The surface this minibinder covered on the DUF371 domain-containing protein from Archaeoglobus was a largely polar patch of loops and short stretches of strand. It carried several arginines, a few acidic side chains and a tyrosine.

Target sequence: MFKIFAHGHKNIRATHRTTFEITKSEHLTPRGDCIIGVGADKGLPDIPESFKQLLKKGHFFEVELLLPDYGLSEKVVGRGDASLTLSHPEDIVVRKSNYTCPRTLLVKANKAAADLSREMVEYLKEKNTELVFTLRPLKAAEMRD

Starting binder, 68 residues: MKLSDVREKLSKIVPSDNDVPDAVHVIEVAGKANDEEMVKKFLREDDLEDKMDEIVEIYRQYAKAVNQ

The predicted pose of the binder on its target:
């Protein structure tokens, strides 16, 4: 498993229909509608090399978004792609589409920011809400359903 | 037209600060590849189809400049 710790922000809206994002930046305006966590302690370059190899082979991964203070979690499934560079120093983007860029972690994801529960999003509007982002590769048995 | 000009123009018509850097990147890549359909596909898939004509025009100006 690979974990990133981030936190909420008053301007989190999570209304973007095709992506969600966590970022190492602490700055967010209401126009940043894909962002669900700020002040992340890690970025794409920090991903373990074994995970980067699986991502570049197009393996499926699960992201768990956990608010430990509230016992709320959401799970998102997406896949890697051979075109991923995993190089952006601050931003980590998960996408429903197959578009890739230096910010992209996963493509063909089953959820974007707008798909997350509004209860979770309302808690994320508090600066002190901790968000735990956990990345793990999926096994073939987990993909059958 | 430079990429900074592309970014400035896109910031005025695209409401999401997430979509601006993605659109800049796709315009740069598509311009080098001379592949307008790459831009159109991105716009359809990222919910920007209502801005299609404006963004494709920006792409065309960029692609023309890059290929001179």
């Amino acid at each position: 498993m690979f974990k990133i710790f981030a936190h909420g922000h008053k301007n989190i809206r999570a209304t973007h229909r095709t992506t969600f994002e966590i970022t190492k930046s602490e700055h967010l305006t209401p126009r940043g509608d894909c962002i669900i966590g700020v002040g992340a302690d890690k970025g794409l370059p920090d991903i373990p090399e074994s995970f980067k190899q699986l991502l570049k082979k197009g393996h499926f991964f699960e992201v768990e978004l956990l608010l430990p203070d509230y016992g709320l979690s959401e799970k998102v499934v997406g896949r890697g792609d051979a075109s991923l560079t995993l190089s952006h120093p601050e931003d980590i983007v998960v996408r429903k589409s197959n578009y890739t860029c230096p910010r992209t972690l996963l493509v063909k994801a089953n959820k974007a920011a707008a798909d997350l529960s509004r209860e979770m999003v309302e808690y994320l509007k508090e600066k002190n809400t901790e968000l735990v982002f956990t990345l793990r590769p999926l096994k073939a048995a987990e993909m059958r359903d | 037209m430079k990429l900074s000009d592309v970014r400035e123009k896109l910031s005025k018509i695209v409401p999401s600060d997430n979509d601006v850097p993605d659109a800049v990147h796709v315009i740069e890549v598509a311009g080098k590849a001379n592949d307008e359909e790459m831009v159109k596909k991105f716009l359809r898939e990222d919910d920007l189809e209502d801005k299609m004509d404006e963004i494709v025009e920006i792409y065309r100006q960029y692609a023309k400049a890059v290929n001179q």

The binder met this patch with its second and third helices and the loops beside them. All structures and binding effects described here were computed, and none was measured in a laboratory.

Round 1 tried S16D/D46E. The binder's loop residue Ser16 had hydrogen-bonded to the target's Asp33, and Asp46, in the third helix, to the target's Thr18. With both changes in place, predicted binding was far weaker than for the starting design. No reliable bound arrangement emerged, though an aspartate facing Asp33 may have been repelled.

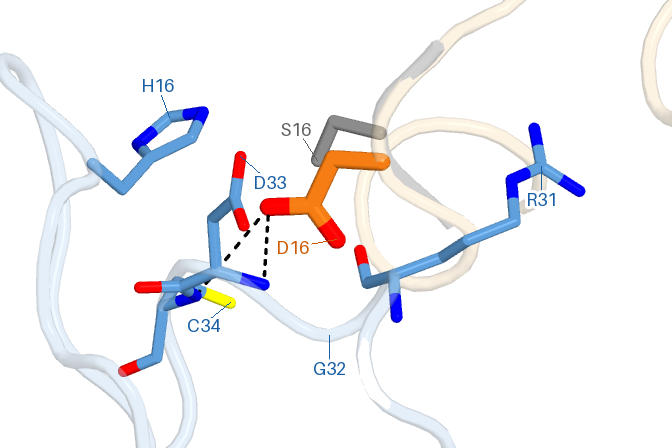
S16D near the target's His16, Arg31 and Asp33, with the old side chain gray, the new one orange and target residues blue. These views use one predicted model apiece and draw its polar contacts as dashes; the text follows the consensus of the predictions, so the two can differ.

Round 2 paired N18V/D46N. Asn18, in the binder's second helix, had rested on the target's Cys34 and hydrogen-bonded to Arg103, while Asp46 bonded to Thr18. The pair appeared to impair predicted binding severely, leaving the binder's position uncertain. Valine cannot make side-chain hydrogen bonds, which may have contributed.

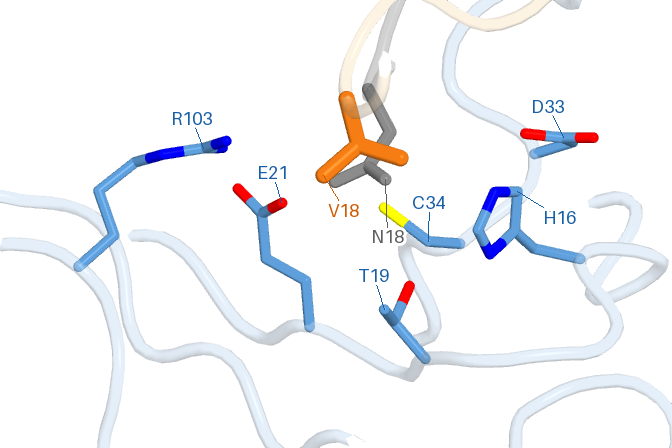
N18V among the target's Asp33, Cys34 and Arg103.

Round 3 introduced D22E/E45K. The binder's second-helix Asp22 had formed salt bridges with the target's Arg95 and Arg103 and also contacted Tyr99. Glu45, in the third helix, only grazed the target's Thr18, Ser97 and Asn98. Binding was predicted to weaken sharply, with no dependable fit. Glutamate kept the charge at position 22, but its extra carbon may have misplaced it.

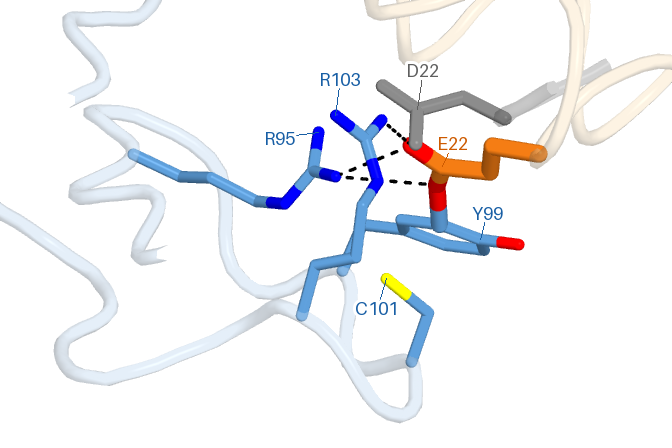
D22E with the target's Arg95, Tyr99 and Arg103.

Round 4 made V14Y/D17E. Both binder residues had backbone hydrogen bonds to the target's Arg31, and Asp17, in the second helix, added packing and a salt bridge to it. This variant was expected to bind far less tightly than the start. It could not be placed with confidence, so no contact explained the loss.

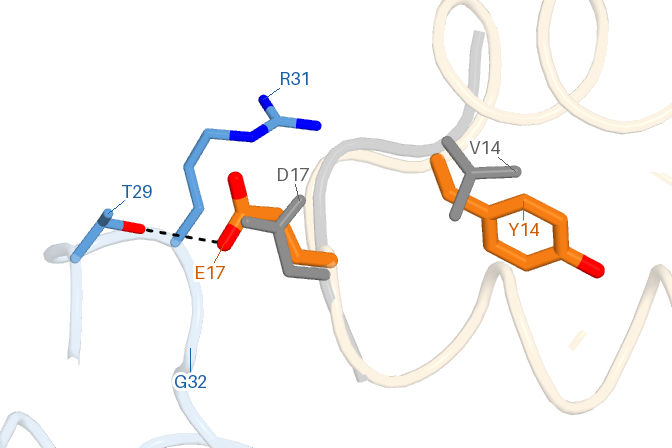
V14Y and D17E near the target's Thr29, Arg31 and Gly32.

Round 5 tested S16E/D19N. The binder's Ser16 had bonded to the target's Asp33, and its second-helix Asp19 had bonded to and leaned on the target's His16. The modelled target found this a much looser partner, with no settled position. As in round 1, an acid next to Asp33 was a plausible problem.

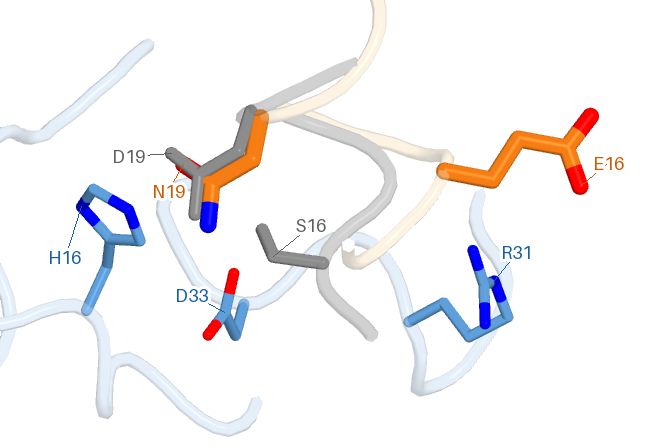
S16E and D19N, laid onto the earlier design's pose, near the target's His16, Arg31 and Asp33.

Round 6 combined N18S/F42H. The binder's Asn18 had touched the target's Cys34 and Arg103, and Phe42, in the third helix, lay against Tyr99. With these changes, computed binding was weaker than at the start. Ser18 touched the target's His16 and bonded to Asp33 and the Cys34 backbone, but no longer reached Arg103. His42 stayed against Tyr99, and Asp46 switched from Thr18 to Ser97. The new bonds perhaps failed to make up for losing Arg103, or histidine suited Tyr99 less well.

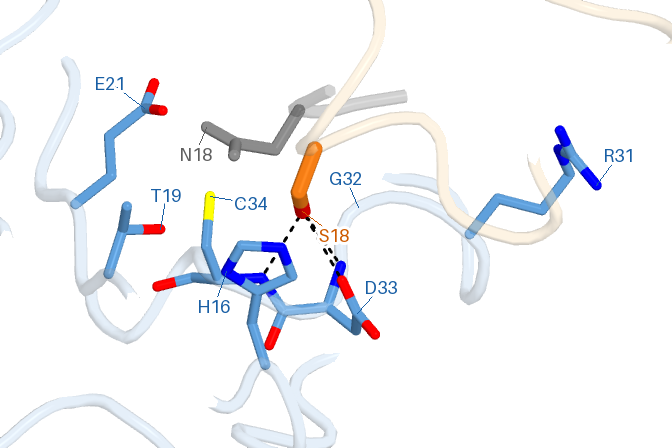
N18S beside the target's His16, Asp33 and Cys34.

Round 7 tried D17L/E45D. The binder's Asp17 had held the target's Arg31 by backbone bonding, packing and charge, whereas Glu45 made only glancing contact. The pair appeared to damage predicted binding badly. Without a trustworthy complex, it was unclear which change was responsible.

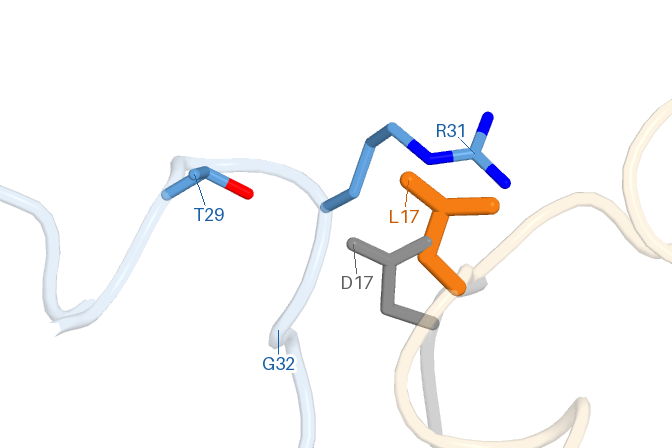
D17L, laid onto the earlier design's pose, near the target's Arg31 and Gly32.

Round 8 brought D22E/E45N, replacing the binder aspartate between the target's Arg95 and Arg103 and the glutamate that skimmed Ser97. Binding was predicted to fall steeply, with no convincing placement. The echo of round 3 suggested that length mattered at position 22, although both variants also gave up Glu45.

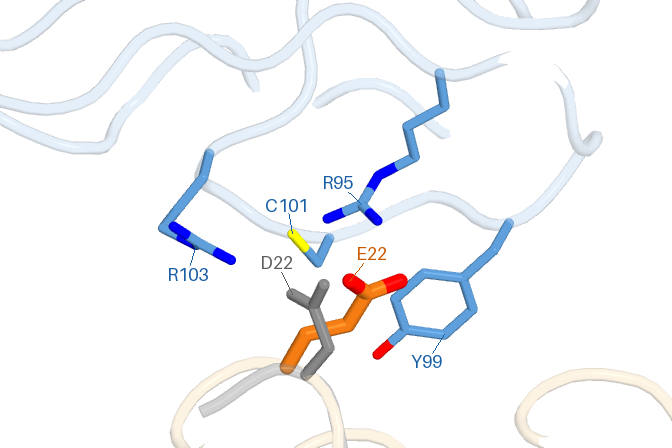
D22E, laid onto the earlier design's pose, with the target's Arg95, Tyr99 and Arg103.

Round 9 made D22L/V26L in the second helix. Asp22 had paired with two target arginines, and both binder residues had packing and backbone hydrogen-bond contacts with the target's Tyr99. The variant was expected to bind far less tightly than the start, and its position was unresolved. Leucine cannot form salt bridges, and extra bulk at position 26 may have crowded the tyrosine.

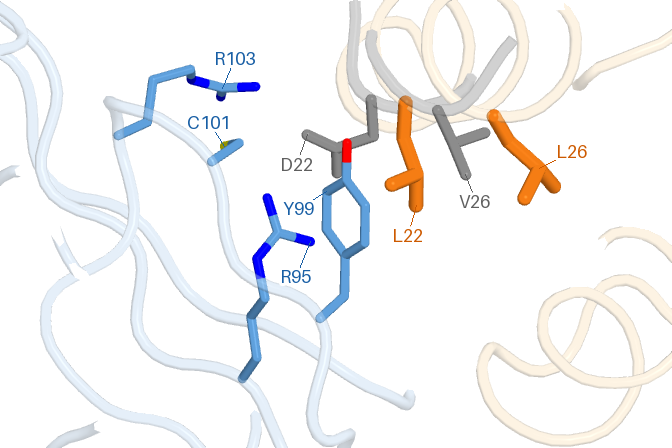
D22L and V26L near the target's Arg95, Tyr99 and Arg103.

Round 10 introduced H25L/F42M. His25, in the binder's second helix, had hydrogen-bonded to the target's Tyr99 and covered Cys101 and Pro102, while Phe42 pressed on Tyr99. The prediction was for a much looser partner, lacking a well-defined fit. Removing two rings around the tyrosine may have spoiled the packing there.

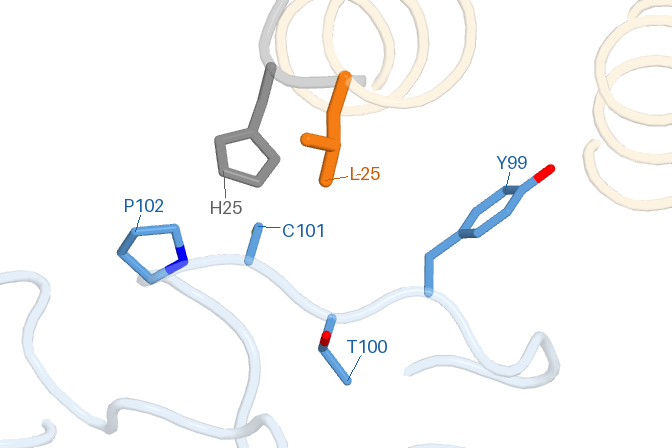
H25L beside the target's Tyr99, Cys101 and Pro102.

Round 11 tested E45Q/D46Y in the third helix, where Glu45 had brushed the target and Asp46 had bonded to its Thr18. With both in place, predicted binding was far below the starting level. No credible complex showed why, although tyrosine may have been too large for the spot.

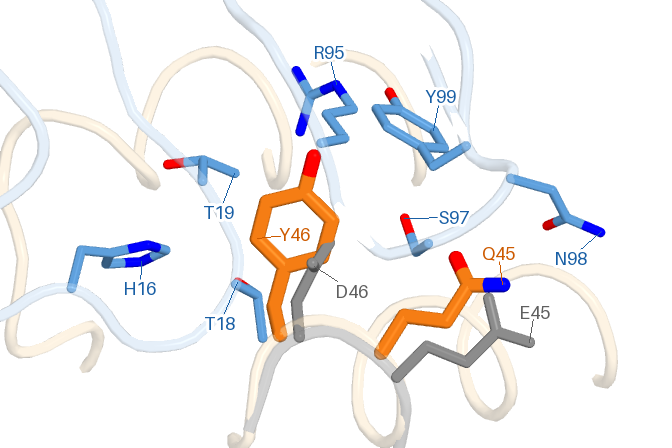
E45Q and D46Y, laid onto the earlier design's pose, near the target's Thr18, Ser97 and Asn98.

Round 12 paired S16Y/H25Y. The binder's Ser16 had bonded to the target's Asp33, and His25 had contacted Tyr99, Cys101 and Pro102. The two tyrosines appeared to cut predicted binding heavily, and the binder found no clear seat. Either could have been too bulky.

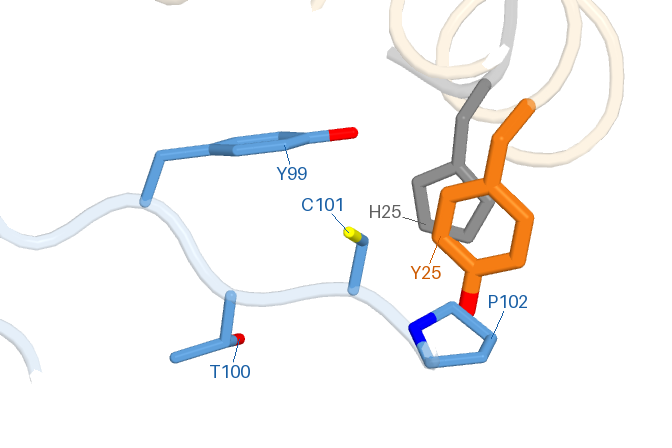
H25Y near the target's Tyr99, Cys101 and Pro102.

Round 13 combined D17L/P21K, both in the second helix. Asp17 had been salt-bridged to the target's Arg31, and Pro21 had scarcely touched Arg103. Binding was predicted to improve greatly over the start, making this the best design so far. Leu17 gave up the salt bridge but kept the backbone bond and packing with Arg31. Lys21 formed a salt bridge with the target's Asp91 and lay along Arg103, despite their like charges. The binder's Asn18 lost its backbone bond to Arg103, and Asp46 traded Thr18 for Ser97.

Since D17L had also been part of round 7, the new lysine contact was an attractive explanation, as was removing a proline from a helix. Neither change was tested alone, however, and both were carried forward.

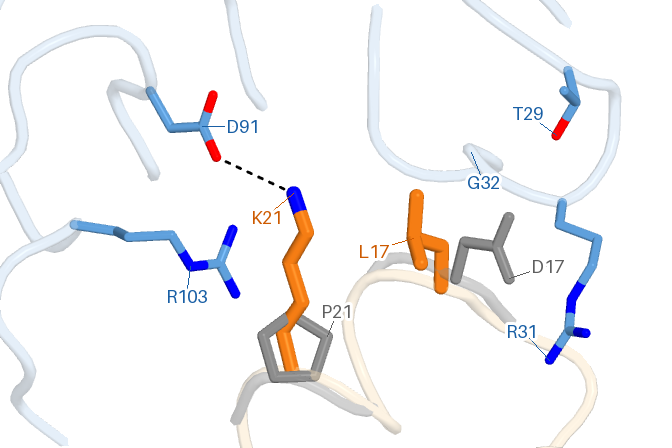
D17L and P21K with the target's Arg31, Asp91 and Arg103.

Round 14 added L17P/M52E to that design. The binder's Leu17 had packed and backbone-bonded with the target's Arg31, while Met52, in the fourth helix, had no lasting target contact. The variant was expected to bind far less tightly than the best design so far. Pro17 still touched Arg31, but its backbone bond vanished, as did Val14's, and Glu52 made no steady contact. Proline lacks a backbone NH and restricts the chain, which probably disturbed this pairing.

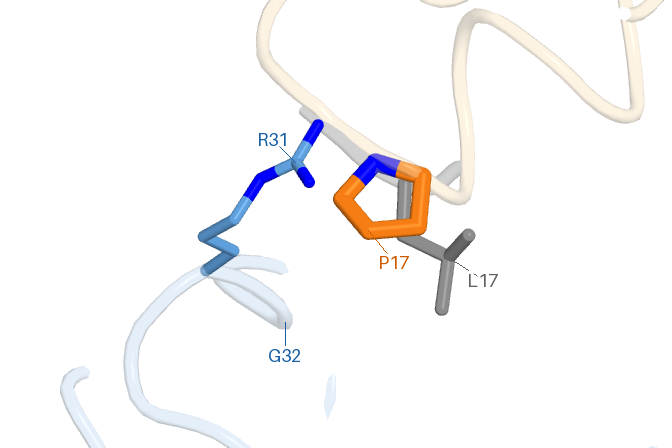
L17P next to the target's Arg31 and Gly32.

Round 15 tried S16G/N18H. The binder's Ser16 had bonded to the target's Asp33, and Asn18 had touched Cys34 and bonded to Arg103. In the model, this was a far looser partner than the best design so far. Gly16 hardly touched the target, while His18 bonded to its Thr19, Glu21 and Arg103 and packed against Thr19, Cys34 and Val93. The lost serine bond and a floppier loop may have outweighed those extra contacts.

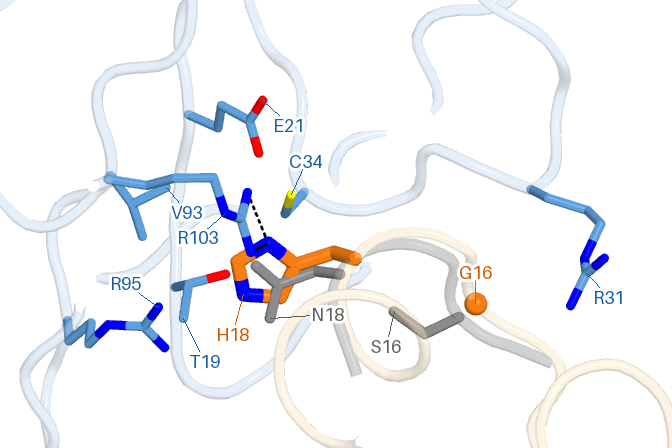
S16G and N18H with the target's Thr19, Glu21, Arg31, Cys34 and Arg103.

Round 16 made D46N/D47E. In the best design so far, Asp46 bonded to the target's Ser97, and the adjoining loop residue Asp47 only brushed the target's Arg17 and Thr18. With the pair in place, predicted binding was stronger, and both changes were kept. Asn46 preserved the Ser97 bond, while Glu47 made a salt bridge with Arg17 and packed against Thr18. Glutamate's longer reach plausibly helped, though its effect was not separated from that of D46N.

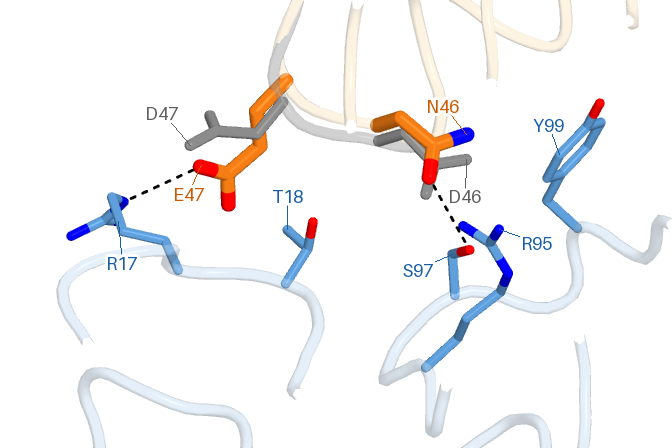
D46N and D47E with the target's Arg17, Thr18 and Ser97.

The best design overall therefore carried D17L/P21K/D46N/D47E. It had a confidently modelled interface and was predicted to bind far better than the start.

Its sequence: MKLSDVREKLSKIVPSLNDVKDAVHVIEVAGKANDEEMVKKFLRENELEDKMDEIVEIYRQYAKAVNQ

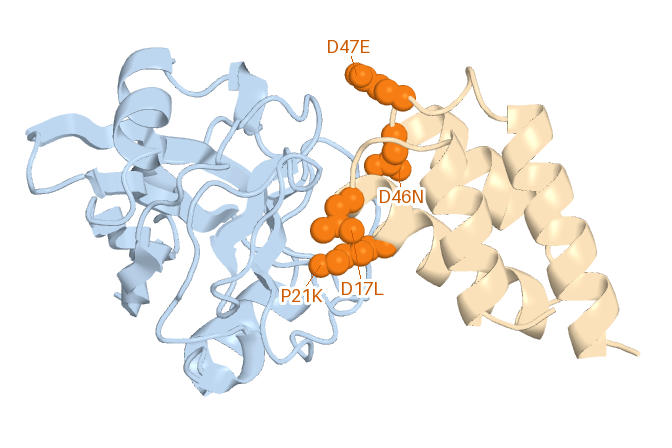
The whole final complex, with the target pale blue, the binder pale orange and side chains that differ from the start as orange spheres.

For this target, the predictions favored a second helix carrying a short acid at position 22 for the target's Arg95 and Arg103, and a lysine at 21 reaching Asp91. Binder Val26 and Phe42 supplied hydrophobic packing on Tyr99, and the His25 ring covered Cys101 and Pro102. The target's Arg31 was held through the backbone of binder positions 14 and 17, with leucine serving at 17 in the company of Lys21. Compact polar residues filled in around them: Ser16 for the target's Asp33, Asn18 for Arg103, Asp19 for His16 and Asn46 for Ser97, with the longer Glu47 reaching Arg17.

Because every change came in a pair, the warnings were tentative. The predictions argued against proline at 17, against acids, glycine or tyrosine at 16, and against replacing Asn18, Asp22 or the rings at 25 and 42, even with similar residues.